Editing a nanobody against an Rrf2 family transcriptional regulator

The target was an Rrf2 family transcriptional regulator from Ferruginibacter sp.: MISKACQYAIRAVIFLASKADDKIKLNVKQIAKEIDAPEAFTAKTLQLLNKHKIITSLKGPYGGFFIEDYQMDTPIIDIVNAIDGLQIFTACGLGLKQCFAAHPCAFHDIYTVLRNSLQKAFEKTTIRKLAKKIENGTHFLSGIQTKKK

The starting nanobody, numbered sequentially rather than by an antibody scheme, was: QVQLVESGGGSVQAGGSLRLSCAASGKTNTIRSMGWFRQAPGKEREGVAALRVLTGSTYYADSVKGRFTVSLDNAKNTVYLQMNSLKPEDTALYYCAASRIYADEELSPGEYDYWGQGTQVTVSA

Co-folded model of the target and the binder:
Amino acid sequence: MISKACQYAIRAVIFLASKADDKIKLNVKQIAKEIDAPEAFTAKTLQLLNKHKIITSLKGPYGGFFIEDYQMDTPIIDIVNAIDGLQIFTACGLGLKQCFAAHPCAFHDIYTVLRNSLQKAFEKTTIRKLAKKIENGTHFLSGIQTKKK
Amino acid sequence: QVQLVESGGGSVQAGGSLRLSCAASGKTNTIRSMGWFRQAPGKEREGVAALRVLTGSTYYADSVKGRFTVSLDNAKNTVYLQMNSLKPEDTALYYCAASRIYADEELSPGEYDYWGQGTQVTVSA
């Protein structure tokens, strides 16, 4: 399972991607509000994403965070790697340190099929694809809200 | 845009070894796979060895398994091909290639976006 940090990172990236056509740059406060996450946590997450070149930052009074067009084709697995690393795709289902095809744990065969399917989905799903689904109104970045300004 | 520069080609007697290098420059953070391909005169370009940058997983053509090893130095953005136990049929122009996607078939040339100019490997009988 991907971490809470990674879940927020994906939501932040998709929000930024939804603004890419308008060339809008957003600050931490704006992003944190949209994804319903704490500002301090969002700031740290955005710095990691920028360090891995998944998003771009510009310093100064007209700066902020944004996504360049070449970054729109980034697969979601790269975000998972930047925030969590890849243990979700390589770890044993039972937590054994040495679990591989020649020396399988009891759960190895079943878990490997599911894990590989998850990895393939994350490799094939891009920021562009997810942003399009949000833009079309068929999928959401936040939970149901009872009041909105 | 990524530029790839191969080096390390040359002539060697059968049974010998060569180490090819491929340095990547430009927007290297967009590279997801790197591979080595070869083309002998009158033949189509074929995959030799490849790796996925993210996982380090490697792929080899059956004709080179056990003799060739592909590796990556992430710090230098450089992929290597160690070629041991060389045979005359390994004689070819060797190309480095890079892809922006996680390919389904890592040894398929059609999956690769960027190519080097090639480096000649000649293996004498």

All structures and binding outcomes here were computed, and none was measured.

Step 1 combined R32W in CDR1 with T55E in CDR2, and the predicted effect was negative. Binder Arg32 had rested on target Pro75 and formed a salt bridge with Asp78, while binder Thr55 only grazed target Leu86 and Gln119. Tryptophan cannot supply that salt bridge, a plausible cost, but the variant could not be placed reliably. The starting design remained the reference.

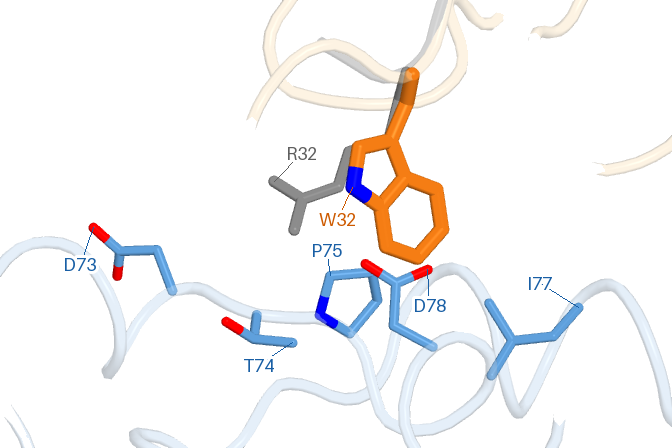
R32W laid onto the earlier pose, with the old side chain gray, the new one orange and target residues, including Pro75 and Asp78, blue. The close-ups each come from a single predicted structure, whose polar contacts are dashed; the discussion ignores those that don't recur across predictions.

Step 2, L54F in CDR2 with D104V in CDR3, was predicted to weaken binding. Binder Leu54 had nestled against target Ile77, Asn81 and Leu86, and binder Asp104 had paired with target Lys124. No dependable pose emerged, so crowding by the ring and loss of the charge both remained possible causes.

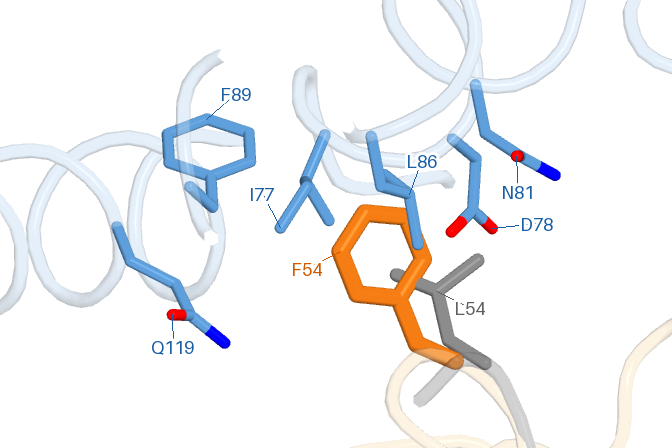
L54F overlaid on the earlier pose near target Ile77, Asn81 and Leu86.

Step 3 made T55D alone, which was computed to be favorable and became the reference. Asp55 itself only brushed target Leu86. Elsewhere, binder Tyr102 gained packing against target Asp78, and binder Asp104 added a salt bridge to target Lys120, so the benefit may have been indirect.

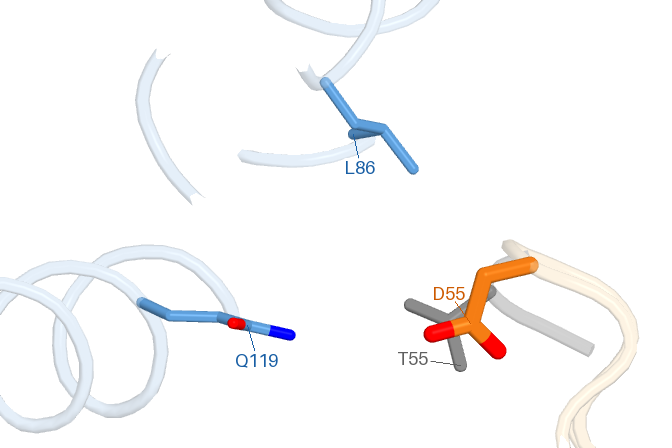
T55D beside target Leu86 and Gln119.

Step 4 paired K27L with R32W, both in CDR1, and was predicted to diminish binding sharply. Binder Lys27 had lain against target Tyr70, and the binder again gave up the arginine that paired with target Asp78. With no trustworthy pose, the two edits' contributions could not be separated.

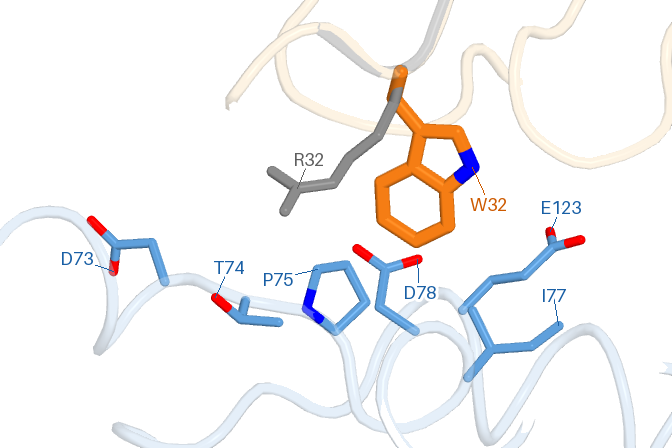
R32W superimposed on the earlier pose near target Pro75, Asp78 and Glu123.

Step 5, T30N in CDR1, was expected to give a weaker binder. Thr30 had packed against target Tyr70, whereas Asn30 hardly reached it, and the salt bridge from binder Asp104 to target Lys120 disappeared. A polar amide probably suited the aromatic ring less well than threonine with its methyl group.

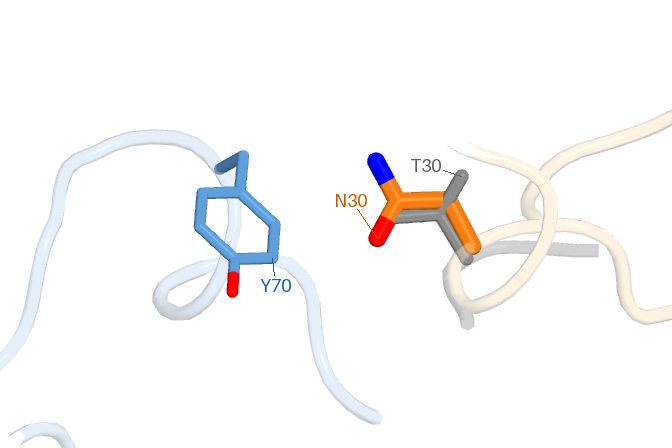
T30N beside target Tyr70.

Step 6 introduced N29Y, T30R, L54F and Y102P, with a strongly negative predicted effect. Binder Asn29 and Thr30 had touched target Lys53 and Tyr70, respectively. Binder Tyr102 had spanned target Pro75, Ile77, Asp78 and Glu123, hydrogen bonding to Asp78 and, through a backbone interaction, Lys124. Proline removes the aromatic ring and constrains the loop, making it a reasonable suspect, but the complex was too uncertain to interpret.

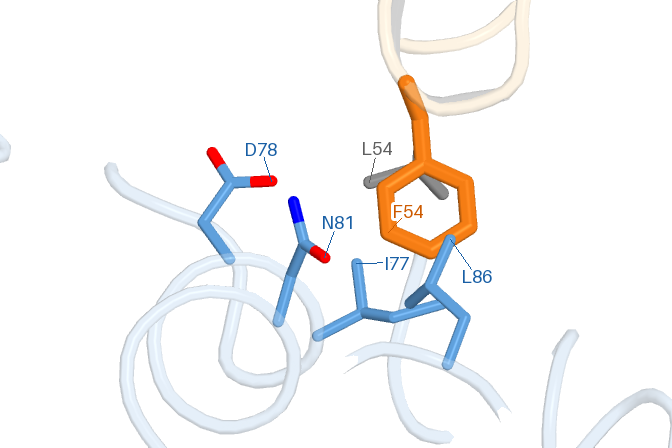
L54F laid onto the earlier pose among target Ile77, Asp78, Asn81 and Leu86.

Step 7 brought G56R in CDR2 and A103P in CDR3, which together were predicted to boost binding and were carried forward. Neither position kept steady contact with the target before or after, so contacts did not explain the gain. Replacing glycine and introducing proline can each restrict a loop's motion, which may have helped.

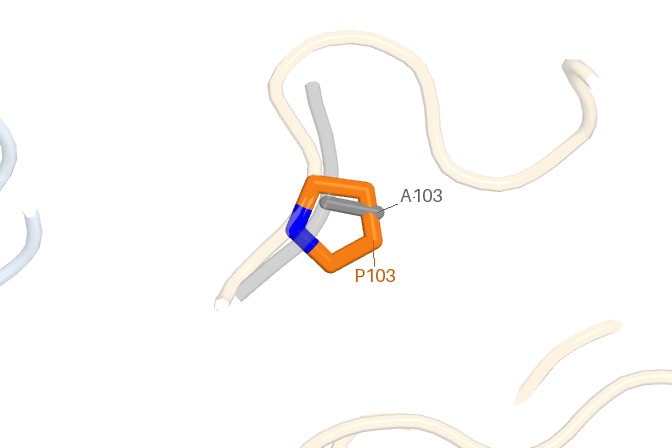
A103P, with no target residue close enough to draw.

Step 8, G110S in CDR3, left predicted binding essentially unchanged. Neither glycine nor serine engaged the target consistently, and the reference kept Gly110.

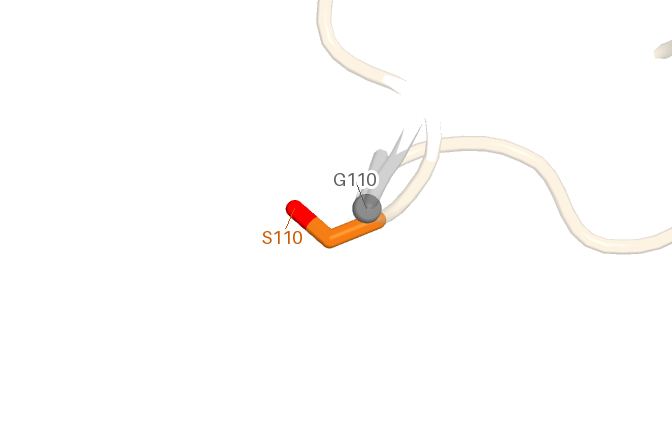
G110S, with no target residue within drawing range.

Step 9 combined K27Y, R52S, Y102F and D104W and was computed to be highly unfavorable. The edits removed the charges that had linked binder Arg52 to target Glu123 and binder Asp104 to target Lys120 and Lys124. They also deleted the binder's Tyr102 hydroxyl and replaced a lysine lying against target Tyr70. Lost charge pairing was a likely contributor, although no reliable pose was available to check.

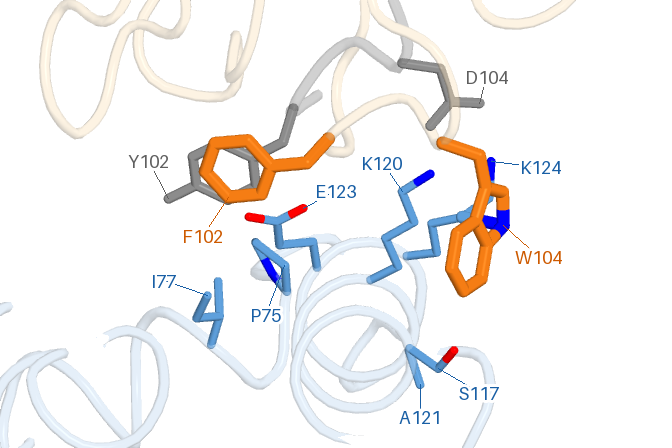
Y102F and D104W near target Pro75, Ile77, Lys120, Glu123 and Lys124.

Step 10, T30L with S99A in CDR3, was predicted to weaken binding. Binder Leu30 still met target Tyr70, and position 99 had no steady target contact either way. Binder Arg100 gained a salt bridge to target Asp73, while binder Tyr102 lost its packing against target Asp78. This mixed exchange did not clearly account for the decline.

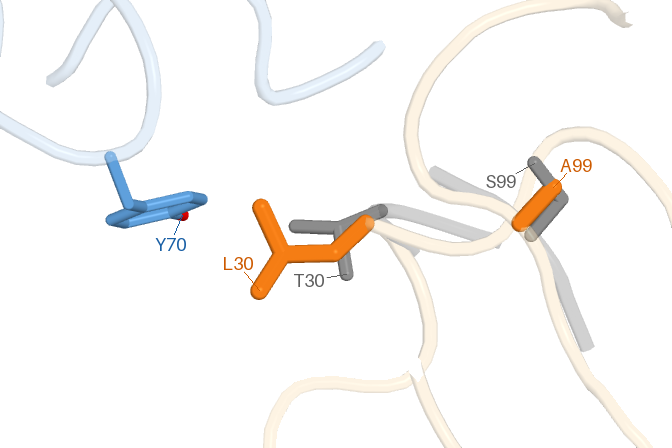
T30L and S99A shown with target Tyr70.

Step 11 made N29F, S33V, R52K and S99A, a set predicted to strengthen binding that became the reference. Binder Phe29 kept the contact with target Lys53 and also reached Tyr70, plausibly because a ring offered more packing surface. Binder Lys52 preserved the salt bridge to target Glu123 and packed against it too. Binder Val33 and Ala99 made no lasting target contact.

Elsewhere, binder Asp55 gained a hydrogen bond to target Gln119, and binder Arg100 and Glu106 formed salt bridges to target Asp73 and Lys120, respectively. Binder Tyr102 lost its hold on target Asp78, and binder Asp104 its salt bridge to target Lys120. No single edit could take the credit.

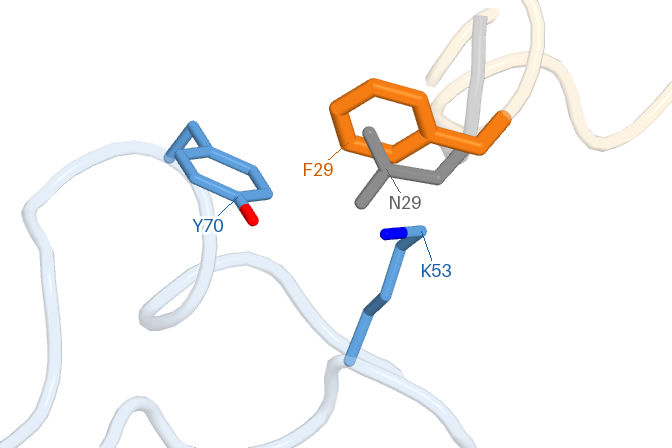
N29F beside target Lys53 and Tyr70.

Step 12 paired D55T with S57N in CDR2; the predicted effect was positive, and both were kept. The restored Thr55 maintained the hydrogen bond to target Gln119, and binder Asn57 bonded to the same residue, where serine had made no steady contact. An amide can both donate and accept hydrogen bonds, which may have suited glutamine. A negative charge at binder position 55 appeared unnecessary in this setting.

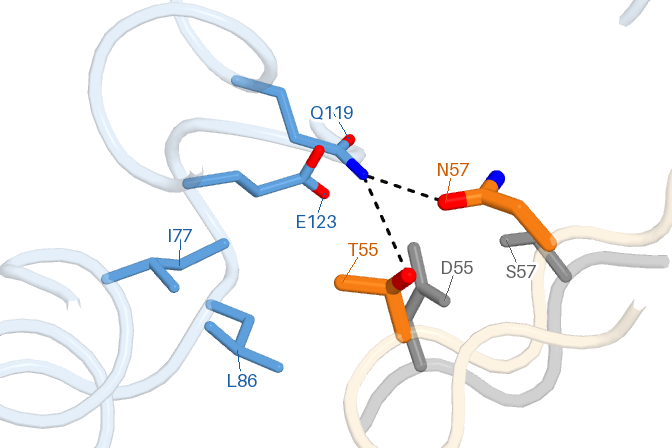
D55T and S57N near target Leu86, Gln119 and Glu123.

Step 13, N57R with Y102N, was expected to produce a much weaker binder. It replaced the asparagine bonded to target Gln119 and the ring covering target Pro75, Ile77 and Glu123. The variant had no convincing placement, but a small polar residue at binder position 102 would probably cover that partly hydrophobic surface poorly.

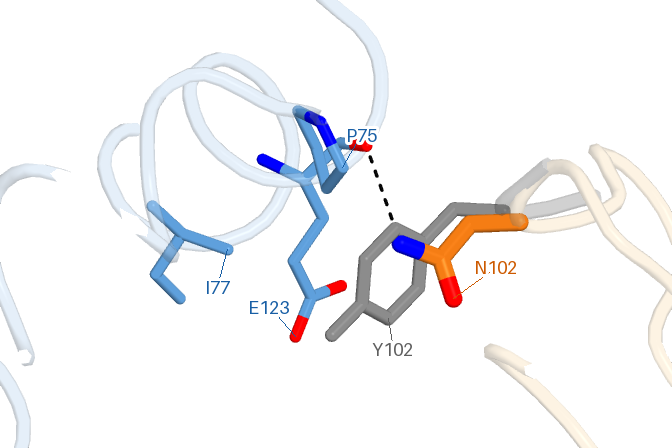
Y102N with target Pro75, Ile77 and Glu123.

Step 14 introduced F29Y, R32G, Y102K and D104E and was predicted to diminish binding greatly. The edits at 29 and 104 were chemically conservative, whereas glycine erased the side chain paired with target Asp78, and lysine put a charge where a ring had met target Pro75 and Ile77. Those seemed the likelier causes, though the binding geometry was unresolved.

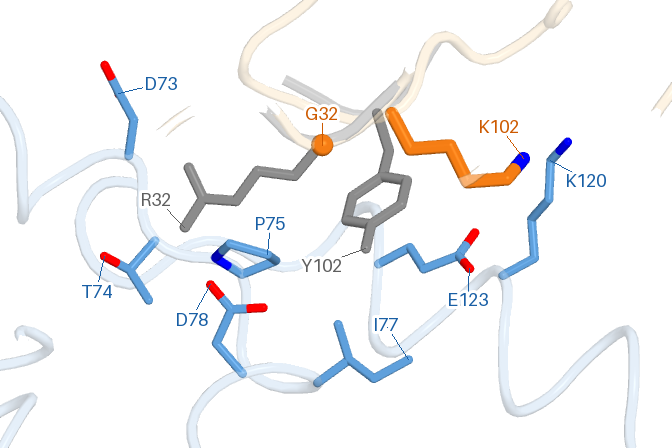
Y102K and R32G overlaid on the earlier pose near target Pro75, Ile77, Asp78 and Glu123.

Step 15, L54G alone, was computed to be very unfavorable. Leucine had fitted against target Ile77, Asn81 and Leu86, while glycine merely skimmed Leu86. Binder Thr55 gained packing against target Gln119, but binder Thr30 and Arg100 lost their contacts with target Tyr70 and Asp73. This suggested that the leucine both covered a hydrophobic patch and helped seat the other loops.

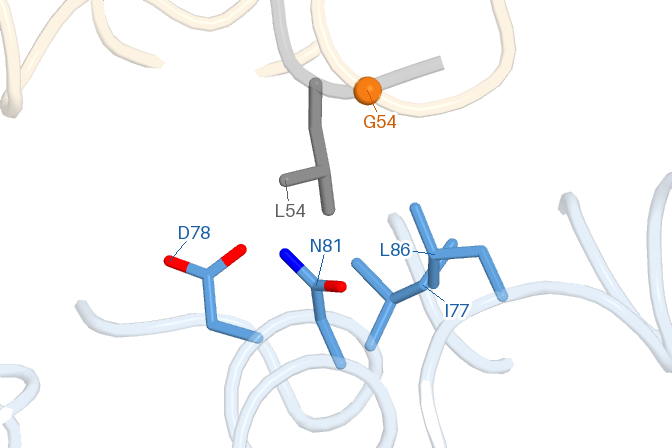
L54G among target Ile77, Asp78, Asn81 and Leu86.

Step 16 combined Y102F with D104S, and the predicted effect was strongly negative. Binder Phe102 retained the packing against target Pro75, Ile77 and Glu123. Binder Ser104, however, lost aspartate's salt bridge to target Lys124 and the backbone hydrogen bond with Lys120, and binder Thr30 slipped off target Tyr70. The contacts pointed toward D104S, although a role for the missing tyrosine hydroxyl could not be excluded.

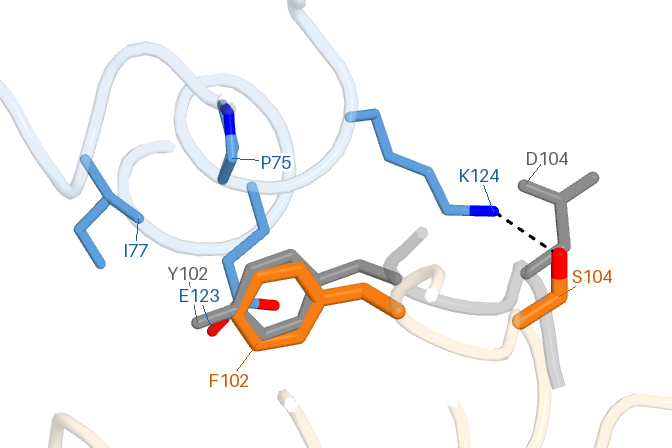
Y102F and D104S near target Pro75, Ile77, Glu123 and Lys124.

Step 17, F29Y with T30I, was computed to be about neutral, so the reference stood. Binder Tyr29 lay against target Lys53 and Tyr70 as phenylalanine had, and binder Ile30 kept threonine's contact with target Tyr70. Preserving an aromatic ring and a beta-branched neighbor apparently sufficed.

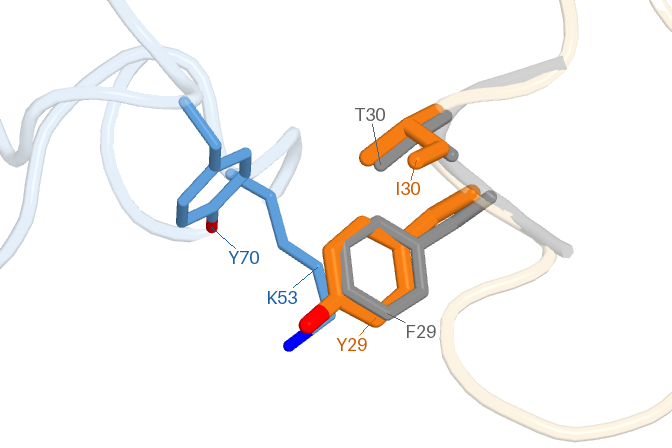
F29Y and T30I beside target Lys53 and Tyr70.

The best design overall came from step 12 and was expected to be a much stronger binder than the start. It carried N29F, S33V, R52K, G56R, S57N, S99A and A103P: QVQLVESGGGSVQAGGSLRLSCAASGKTFTIRVMGWFRQAPGKEREGVAALKVLTRNTYYADSVKGRFTVSLDNAKNTVYLQMNSLKPEDTALYYCAAARIYPDEELSPGEYDYWGQGTQVTVSA

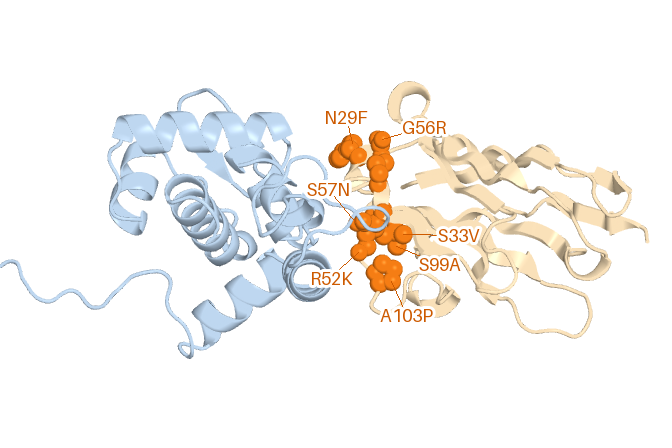
The whole final complex, with the target pale blue, the binder pale orange and side chains that differ from the start as orange spheres.

Against this target, the predictions favored hydrophobic packing supported by complementary charges. The clearest single-edit evidence was for binder Leu54 against target Ile77, Asn81 and Leu86. Binder Tyr102 covered target Pro75, Ile77 and Glu123, and every variant replacing it fared far worse, though always alongside other edits. Near target Tyr70, the preferred binder residues were phenylalanine or tyrosine at 29 and threonine or isoleucine at 30.

The favored charge pattern placed binder Arg32, Lys52 and Arg100 opposite target Asp78, Glu123 and Asp73, and binder Asp104 and Glu106 opposite target Lys124 and Lys120, respectively. Neutral hydrogen bonding side chains at binder positions 55 and 57 suited target Gln119. The predictions argued against glycine at binder position 54 and asparagine at 30. On the less direct evidence of combined edits, they also discouraged phenylalanine at 54 and giving up the binder's Arg32, Tyr102 or Asp104.